Residue swaps in a minibinder against a histidine phosphatase family protein

The target is a histidine phosphatase family protein from Pseudomonadota.

Target sequence: MLRKIILLRHAKSSWEDPSLRDFDRPLSKRGMKDTKLIKVHITSLVKEVDEIYSSPSIRTSQTINELVPAFSHVNYLASLYLGDISIVLSLLGSIQTRIKTVMIVGHNPCIQEMMEIIWQKPVEKFPTCAVAVFSLQIGRSKTDKLIGNLEKFIKPSDFK

Starting minibinder sequence: QSLPGLEDEASRALFEAAVDAFNAFQRGEMSAEELRERLAELRRENPEQMELFNESGFRFFEEKAAKV

Co-folded model of the target and the binder:
């Protein structure tokens, strides 16, 4: 049964090469620096992850490679790139009962909206490379809502 | 930051088909060679969709498939 959701927004991307399509934009130098700041604070957390669901963009893939380098099987979801949050939430609601901890890697506004839905509170800002950790409420037998308690919300600015 | 969406259902369906094929390969449901053949088939059969947004997304999976 799903018990923990980890939301990760990709690290800062580069606009240095205007000829690149959005899908192909890589992390900026600042984005790479931010992953190093965050990585040391999530070492134990990433070991708990059973499944990663990610947007199939270059910037999300590079963020995962930096933060979760040992994870070999990333599940790509077109809906995380396209911003179709209802499809993502539906997938989480039907996830296999053997899966306890998932990481969702995506973009704003989708990631911030997911945080607001799970937390049931407004979110002022979900910065790049930020990580939000939710423990899901246990005992909701027939509710379709994924509601959880925010256990941790860390951002690069916390460590600068 | 806005993410560009796909303009039509055919382009969206093609992008989703590429994603599904790659995920199936990762689950061991198809071989790396079968994945490469499937991606080549999707590219060959959908030339109009390849000129727009799907080219970049499709290349992402083709490059991952080529490394195995």
């Amino acid at each position: 049964m799903l018990r923990k959701i980890i939301l990760l927004r990709h690290a800062k991307s580069s606009w240095e090469d205007p000829s690149l399509r959005d899908f192909d934009r890589p992390l900026s130098k600042r984005g790479m620096k931010d992953t190093k700041l965050i990585k040391v604070h999530i070492t134990s957390l990433v070991k708990e992850v059973d499944e990663i669901y990610s947007s199939p963009s270059i910037r999300t893939s590079q963020t995962i490679n930096e933060l979760v380098p040992a994870f070999s099987h990333v599940n790509y979801l077109a809906s995380l790139y396209l911003g179709d949050i209802s499809i993502v939430l539906s997938l989480l609601g039907s996830i296999q009962t053997r899966i306890k901890t998932v990481m969702i890697v995506g973009h704003n506004p989708c990631i911030q909206e997911m945080m607001e839905i799970i937390w049931q509170k407004p979110v002022e800002k979900f910065p790049t490379c930020a990580v939000a950790v939710f423990s899901l409420q246990i005992g909701r037998s027939k509710t379709d809502k994924l509601i959880g308690n925010l256990e941790k919300f860390i951002k690069p600015s916390d460590f600068k | 930051q806005s993410l560009p969406g796909l303009e039509d259902e055919a382009s969206r369906a093609l992008f989703e088909a590429a994603v599904d094929a790659f995920n199936a390969f990762q689950r061991g449901e198809m071989s790396a060679e079968e994945l490469r053949e499937r991606l080549a088939e999707l590219r060959r059969e959908n030339p109009e969709q390849m000129e727009l947004f799907n080219e970049s997304g499709f290349r992402f999976f083709e490059e991952k498939a080529a490394k195995v």

All structures here are predicted, and every change in binding is a model's assessment of them rather than a measurement.

Round 1. The swaps Q1I and F22L are together predicted to be neutral, so the starting sequence remains the working design. Binder Gln1, in the N-terminal loop, only brushes the target, whereas Ile1 rests against target Pro109. In helix 1, leucine takes over the contact that binder Phe22 makes with target Tyr76, which suggests that this contact does not need an aromatic ring. Elsewhere, binder Leu3, Val19 and Gly57 gain contacts, while binder Ser56 leaves target Phe23 and binder Gln26 loses its hydrogen bonds to target His73 and Val74. These gains and losses may offset one another.

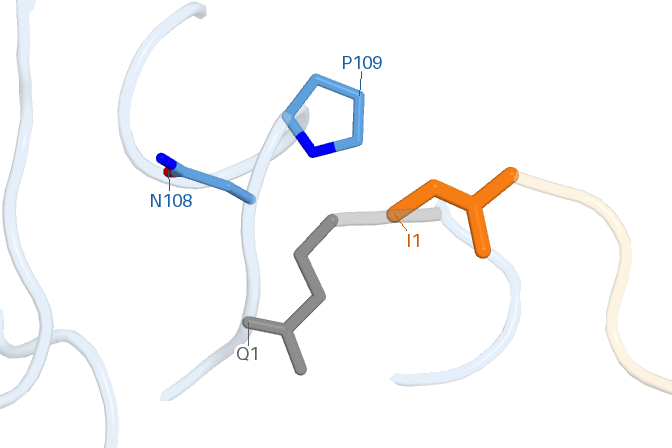
Q1I near target Asn108 and Pro109, with the old binder laid onto the new pose; the old side chain is gray, the new one orange and the target residues blue. The close-ups each come from a single predicted structure, whose polar contacts are dashed; some don't hold up in repeat predictions, and the text doesn't count them.

Round 2. With N23Y, predicted binding is weaker, and the swap is dropped. Binder Asn23, in helix 1, forms a hydrogen bond to the backbone of target Tyr76. A backbone partner has little freedom to move, so such a bond depends on a side chain of suitable length, and tyrosine carries its polar group much farther out. The variant cannot be placed reliably on the target, so loss of the bond is an inference.

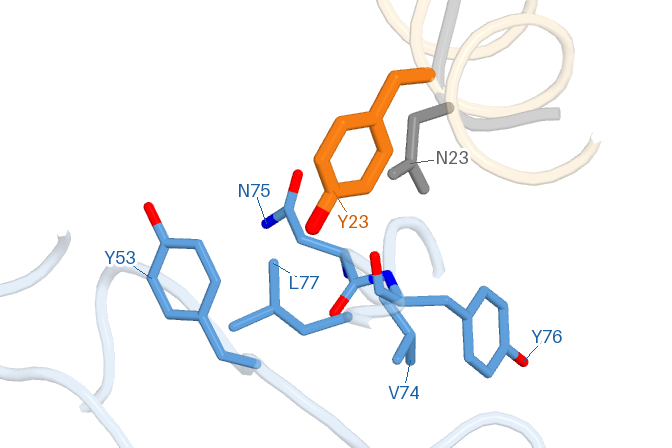
N23Y, with the variant laid onto the earlier design's pose, beside target Tyr53, Val74, Asn75, Tyr76 and Leu77.

Round 3. Q26K ranks lower than the working design and is not kept. Binder Gln26, farther along helix 1, hydrogen-bonds through its side chain to the backbone of target Val74 and through its own backbone to target His73. The lysine variant has no dependable pose. Both bonds disappear in round 1 without a net penalty, so their loss may not be the whole explanation; a longer, positively charged side chain may itself suit this spot poorly.

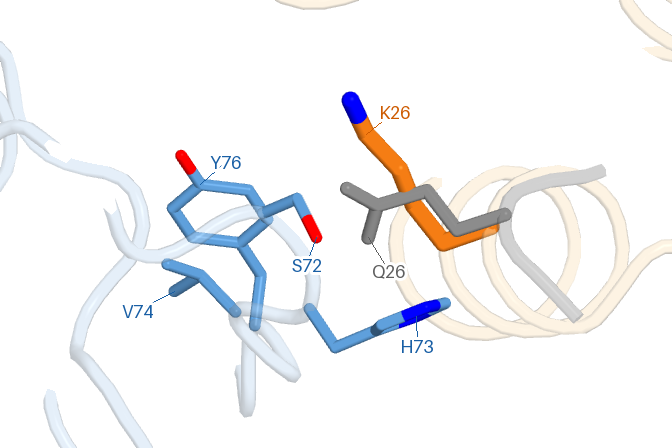
Q26K with target Ser72, His73, Val74 and Tyr76.

Round 4. R59H leaves predicted binding about the same, and the working design keeps its arginine. In helix 3, binder Arg59 forms a salt bridge with target Asp24. Histidine, shorter and mostly uncharged, makes no lasting contact with the target, and the bond from binder Gln26 to target His73 also disappears. The salt bridge thus appears to contribute little, as is common when water competes for the charged groups.

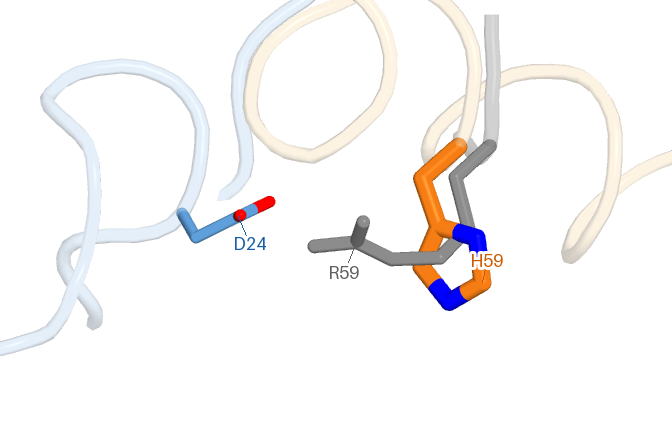
R59H with target Asp24.

Round 5. With V19T, predicted binding is stronger, and the swap enters the working design. Binder Val19, in helix 1, lies against target Tyr76 and Ala78, while Thr19 lies against target Tyr76 and Leu77. Threonine keeps the branched shape of valine but replaces a methyl group with a hydroxyl, which might sit more comfortably beside this target loop. No new hydrogen bond is seen, however, and the small shift in contacts does not clearly explain the gain.

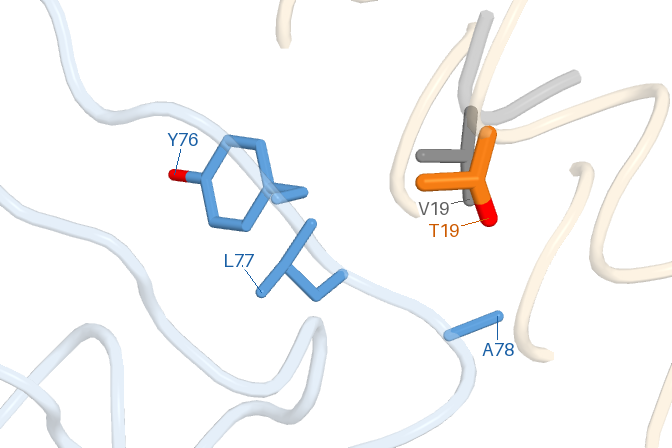
V19T with target Tyr76, Leu77 and Ala78.

Round 6. Q1R ranks level with the working design and is not carried forward. Binder Gln1 grazes target His107 and Asn108, and Arg1 has similarly faint contact with target Pro109. Binder Leu6 picks up a contact with target Tyr81, to no evident benefit. As in round 1, the binder's first residue seems too peripheral for its chemistry to matter much.

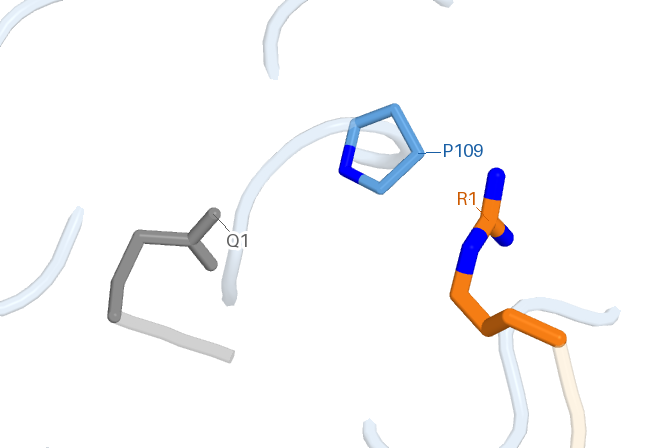
Q1R near target Pro109, with the old binder laid onto the new pose.

Round 7. F60Y is predicted to be strongly deleterious, and phenylalanine stays. Binder Phe60 extends from helix 3 into a site formed by target Phe23, Pro56, Ser57, Ile58, Ser61 and Tyr76. Tyrosine adds only a hydroxyl at the tip of the ring, yet the model no longer settles on a bound arrangement. The ring is probably enclosed so closely that the hydroxyl either clashes or is buried without a hydrogen-bonding partner.

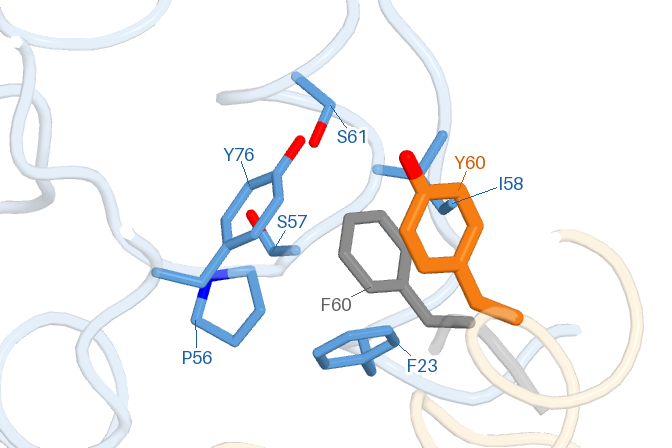
F60Y among target Phe23, Pro56, Ser57, Ile58, Ser61 and Tyr76.

Round 8. G57V is predicted to be strongly beneficial, and the working design now carries it along with V19T. Binder Gly57, in helix 3, has no side chain and scarcely reaches target Phe23, whereas Val57 packs against that residue. The gain plausibly comes from filling a gap beside an aromatic ring with a nonpolar group. Replacing a flexible glycine may also steady the helix, which holds binder Ser56 and Phe60 against the target.

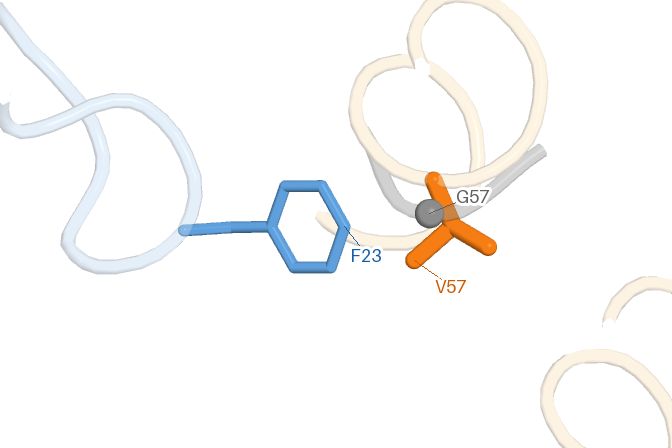
G57V with target Phe23.

Round 9. F15N makes predicted binding far weaker and is discarded. Binder Phe15, in helix 1, sits in a largely nonpolar patch made of target Phe23, Pro56, Ala78, Tyr81 and Leu82. No trustworthy pose emerges for the variant. A small polar amide presumably cannot reproduce the fit of the phenyl ring, and it would have to shed water to enter this patch.

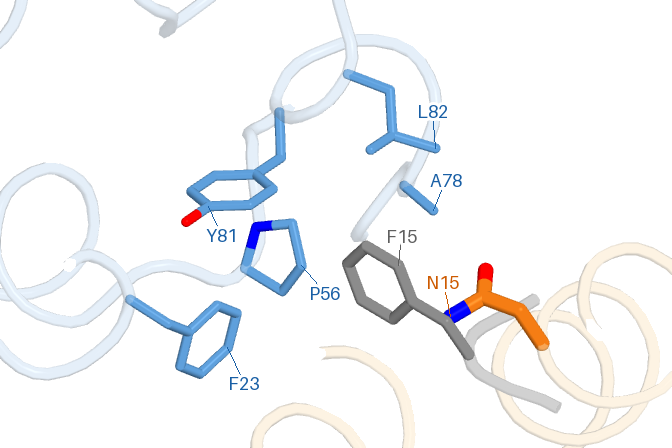
F15N among target Phe23, Pro56, Ala78, Tyr81 and Leu82.

Round 10. The predicted effect of L52E is neutral, and the working design is unchanged. Binder Leu52, in helix 3, engages target Arg21 through a hydrogen bond from the binder backbone. Glu52 keeps that bond, lies against the arginine and forms a salt bridge with it. The charges are complementary, but their attraction may be cancelled by the cost of desolvating and ordering long side chains. Added contacts do not necessarily improve a design's rank.

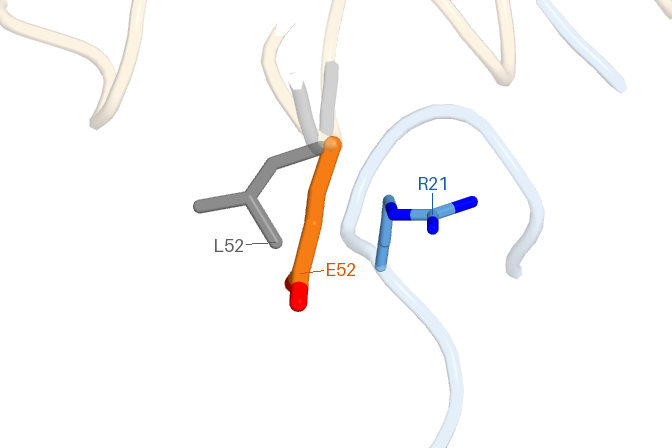
L52E with target Arg21.

Round 11. K64L ranks neither higher nor lower, so lysine is retained. Binder Lys64, late in helix 3, hydrogen-bonds to target Ser61 and leans on target Tyr76. Leucine gives up the hydrogen bond but preserves the tyrosine contact, and binder Leu6 gains a contact with target Leu82. The useful part of the lysine may be its hydrocarbon stem, for which leucine can stand in.

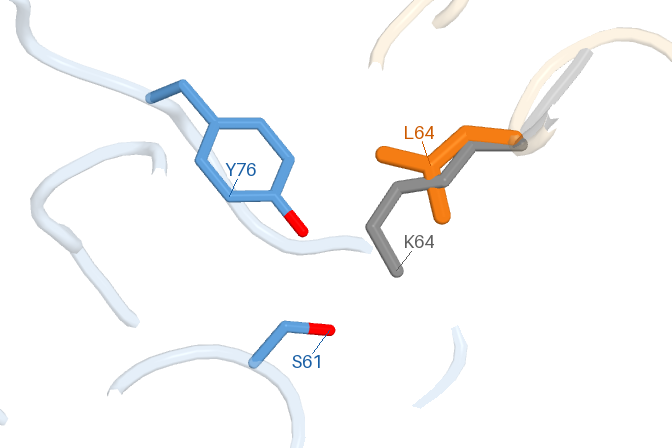
K64L with target Ser61 and Tyr76.

Round 12. Combining T19I with L52P leaves predicted binding essentially unchanged, and neither swap is adopted. Binder Thr19 now touches only target Tyr76, while the larger Ile19 also reaches target Pro56 and Ala78. Binder Pro52 retains the backbone hydrogen bond to target Arg21 and adds packing against it. Meanwhile, binder Phe15 loses contact with target Phe23, and binder Phe61 with target Pro56, so packing seems mainly to be redistributed. The effects of the two swaps cannot be separated, but the result argues against a strict need for a hydroxyl at binder position 19.

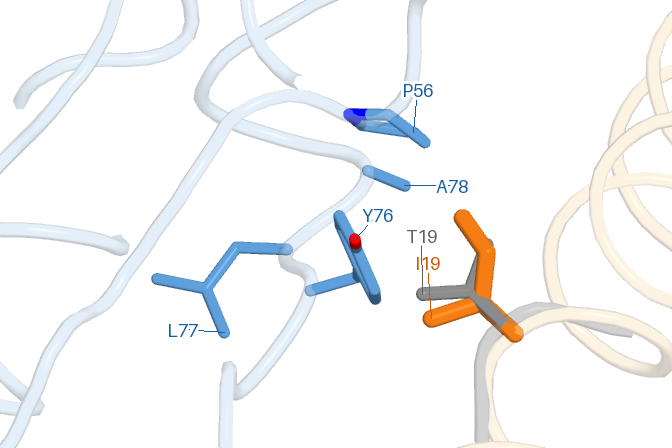
T19I with target Pro56, Tyr76, Leu77 and Ala78.

Round 13. L3A is predicted to be neutral, and the working design keeps leucine. Binder Leu3, in the N-terminal loop, touches target Tyr81 and Leu82. Alanine reaches only the tyrosine, but binder Leu6 comes into contact with target Leu82. This neighbouring leucine may compensate, which would explain why trimming a hydrophobic side chain here has no apparent cost.

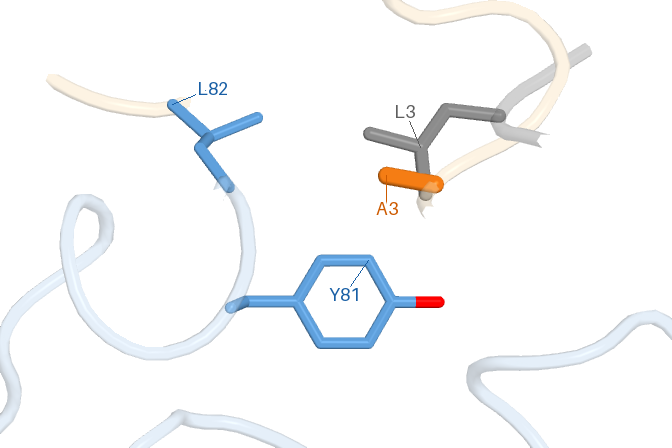
L3A with target Tyr81 and Leu82.

Round 14. The pair E51N and L52E ranks better, and both swaps join the working design. Binder position 51, in the loop before helix 3, has no persistent target contact as either glutamate or asparagine. Binder Glu52 again adds packing and a salt bridge to its backbone hydrogen bond with target Arg21. Elsewhere, binder Leu6 gains target Leu82 and binder Phe15 loses target Phe23. Since L52E alone is neutral on the same background in round 10, the gain seems to need E51N, either by itself or in combination. Removing an adjacent negative charge might favor the new salt bridge, although the contacts do not establish this.

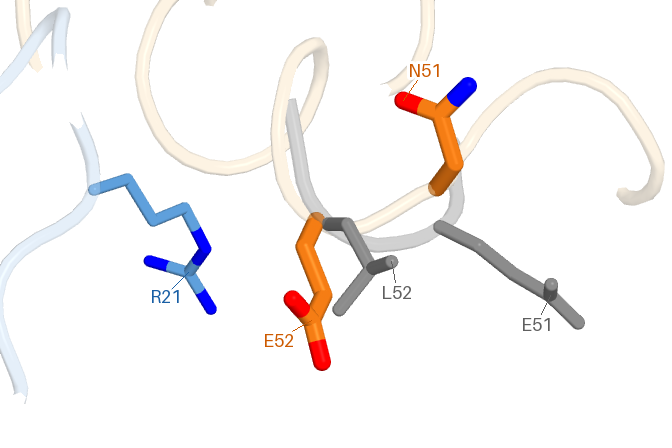
L52E and E51N with target Arg21.

Round 15. The pair F15I and S56A ranks far worse and is set aside. In the working design, binder Phe15 contacts target Pro56, Ala78, Tyr81 and Leu82. Binder Ser56, in helix 3, hydrogen-bonds to target Arg21 and Asp24 and touches target Phe23. Isoleucine is hydrophobic but lacks the reach and flat face of a phenyl ring, and alanine has no hydroxyl to form those bonds. The variant's pose is too uncertain to read, and either swap or both could be responsible.

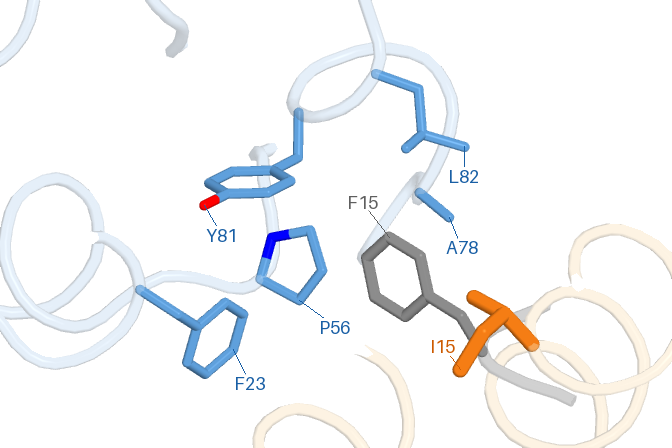
F15I among target Phe23, Pro56, Ala78, Tyr81 and Leu82.

Round 16. Predicted binding is much weaker with N23I, so asparagine stays. Binder Asn23 both rests on target Tyr76 and hydrogen-bonds to its backbone. The nonpolar side chain of isoleucine cannot make that bond and could leave a backbone group covered but unpaired, although there is no reliable pose in which to check this. Taken with N23Y in round 2, the result points to a preference for a short polar side chain.

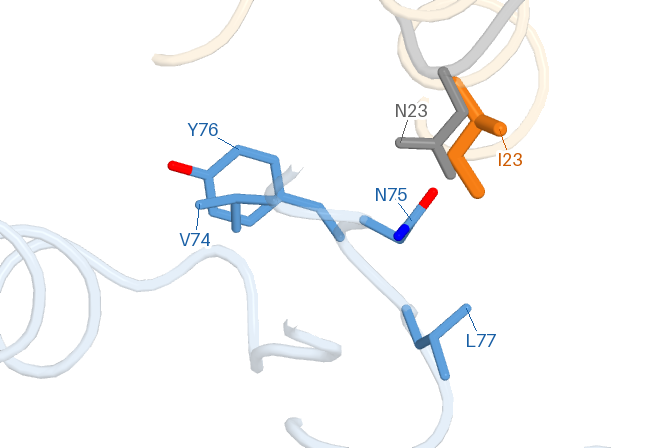
N23I with target Val74, Asn75, Tyr76 and Leu77.

Round 17. S56G ranks far lower than the working design and is not adopted. The hydrogen bonds from binder Ser56 to target Arg21 and Asp24 are lost, and Gly56 makes only glancing contact with target Phe23 and Asp24. The serine hydroxyl probably fastens helix 3 to this part of the target, and glycine may loosen the helix as well. This makes S56A a plausible contributor in round 15, without proving it.

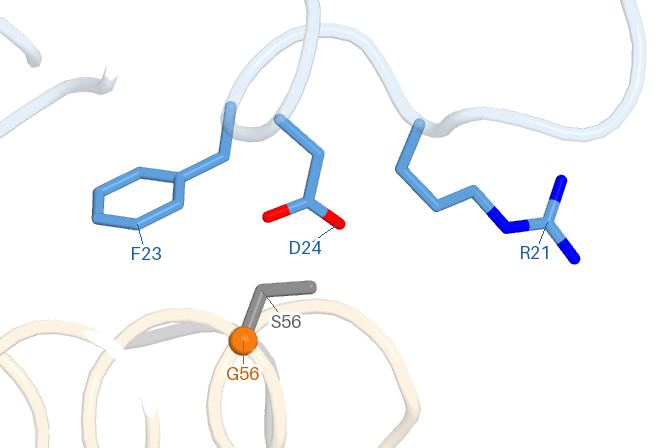
S56G with target Arg21, Phe23 and Asp24.

Round 18. F15W is predicted to be highly deleterious, and the working design keeps phenylalanine. Binder Trp15 touches the same target residues as Phe15, namely Pro56, Ala78, Tyr81 and Leu82. Binder Arg12 gains a salt bridge with target Asp84, but binder Leu6 parts from target Tyr81 and binder Phe60 from target Ser57. These changes hardly account for so large a drop, though the bulkier ring may wedge the surfaces apart. Together with the other swaps at this position, the result suggests that size and shape matter as well as hydrophobicity.

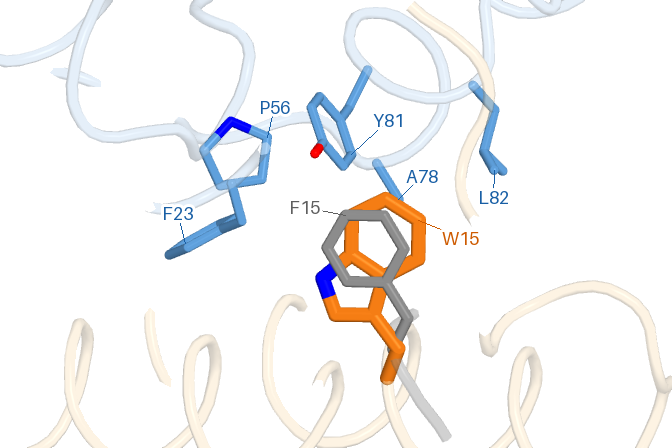
F15W among target Phe23, Pro56, Ala78, Tyr81 and Leu82.

The best design overall is the working design from round 14, which carries V19T, E51N, L52E and G57V. Its predicted binding is far stronger than that of the starting design, and its interface is modelled with confidence.

Final minibinder sequence: QSLPGLEDEASRALFEAATDAFNAFQRGEMSAEELRERLAELRRENPEQMNEFNESVFRFFEEKAAKV

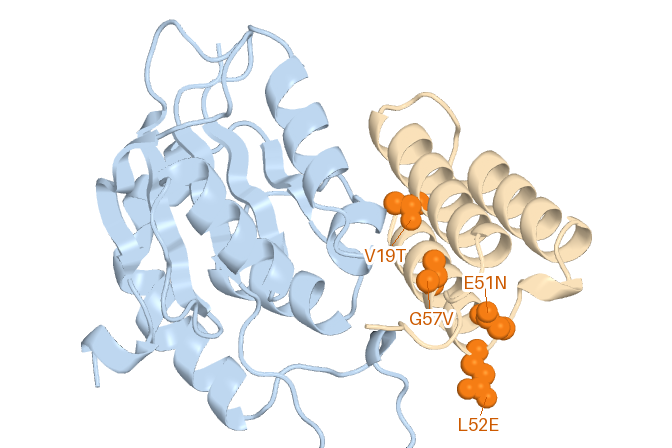
The whole final complex, with the target in pale blue, the binder in pale orange and the side chains that differ from the start as orange spheres.

Against this target, the predictions favor a closely fitted nonpolar core. Phenylalanine is preferred at binder position 15, against target Pro56, Ala78, Tyr81 and Leu82, and at binder position 60, in the site that includes target Phe23, Ile58 and Tyr76. A compact hydrophobic side chain, valine, is much preferred to glycine at binder position 57, beside target Phe23. Short polar side chains appear to secure this core, with binder Asn23 bonding to the backbone of target Tyr76 and binder Ser56 to target Arg21 and Asp24. The predictions also favor threonine over valine at binder position 19, glutamine over lysine at 26, and binder Asn51 together with Glu52, which pairs with target Arg21.

Binder positions 1, 3, 22, 59 and 64 tolerate the swaps tried, and adding or removing a salt bridge does not by itself shift the ranking. The changes to avoid are shrinking or enlarging binder Phe15, adding a hydroxyl to binder Phe60, putting a bulky or nonpolar residue in place of binder Asn23, and removing the side chain of binder Ser56.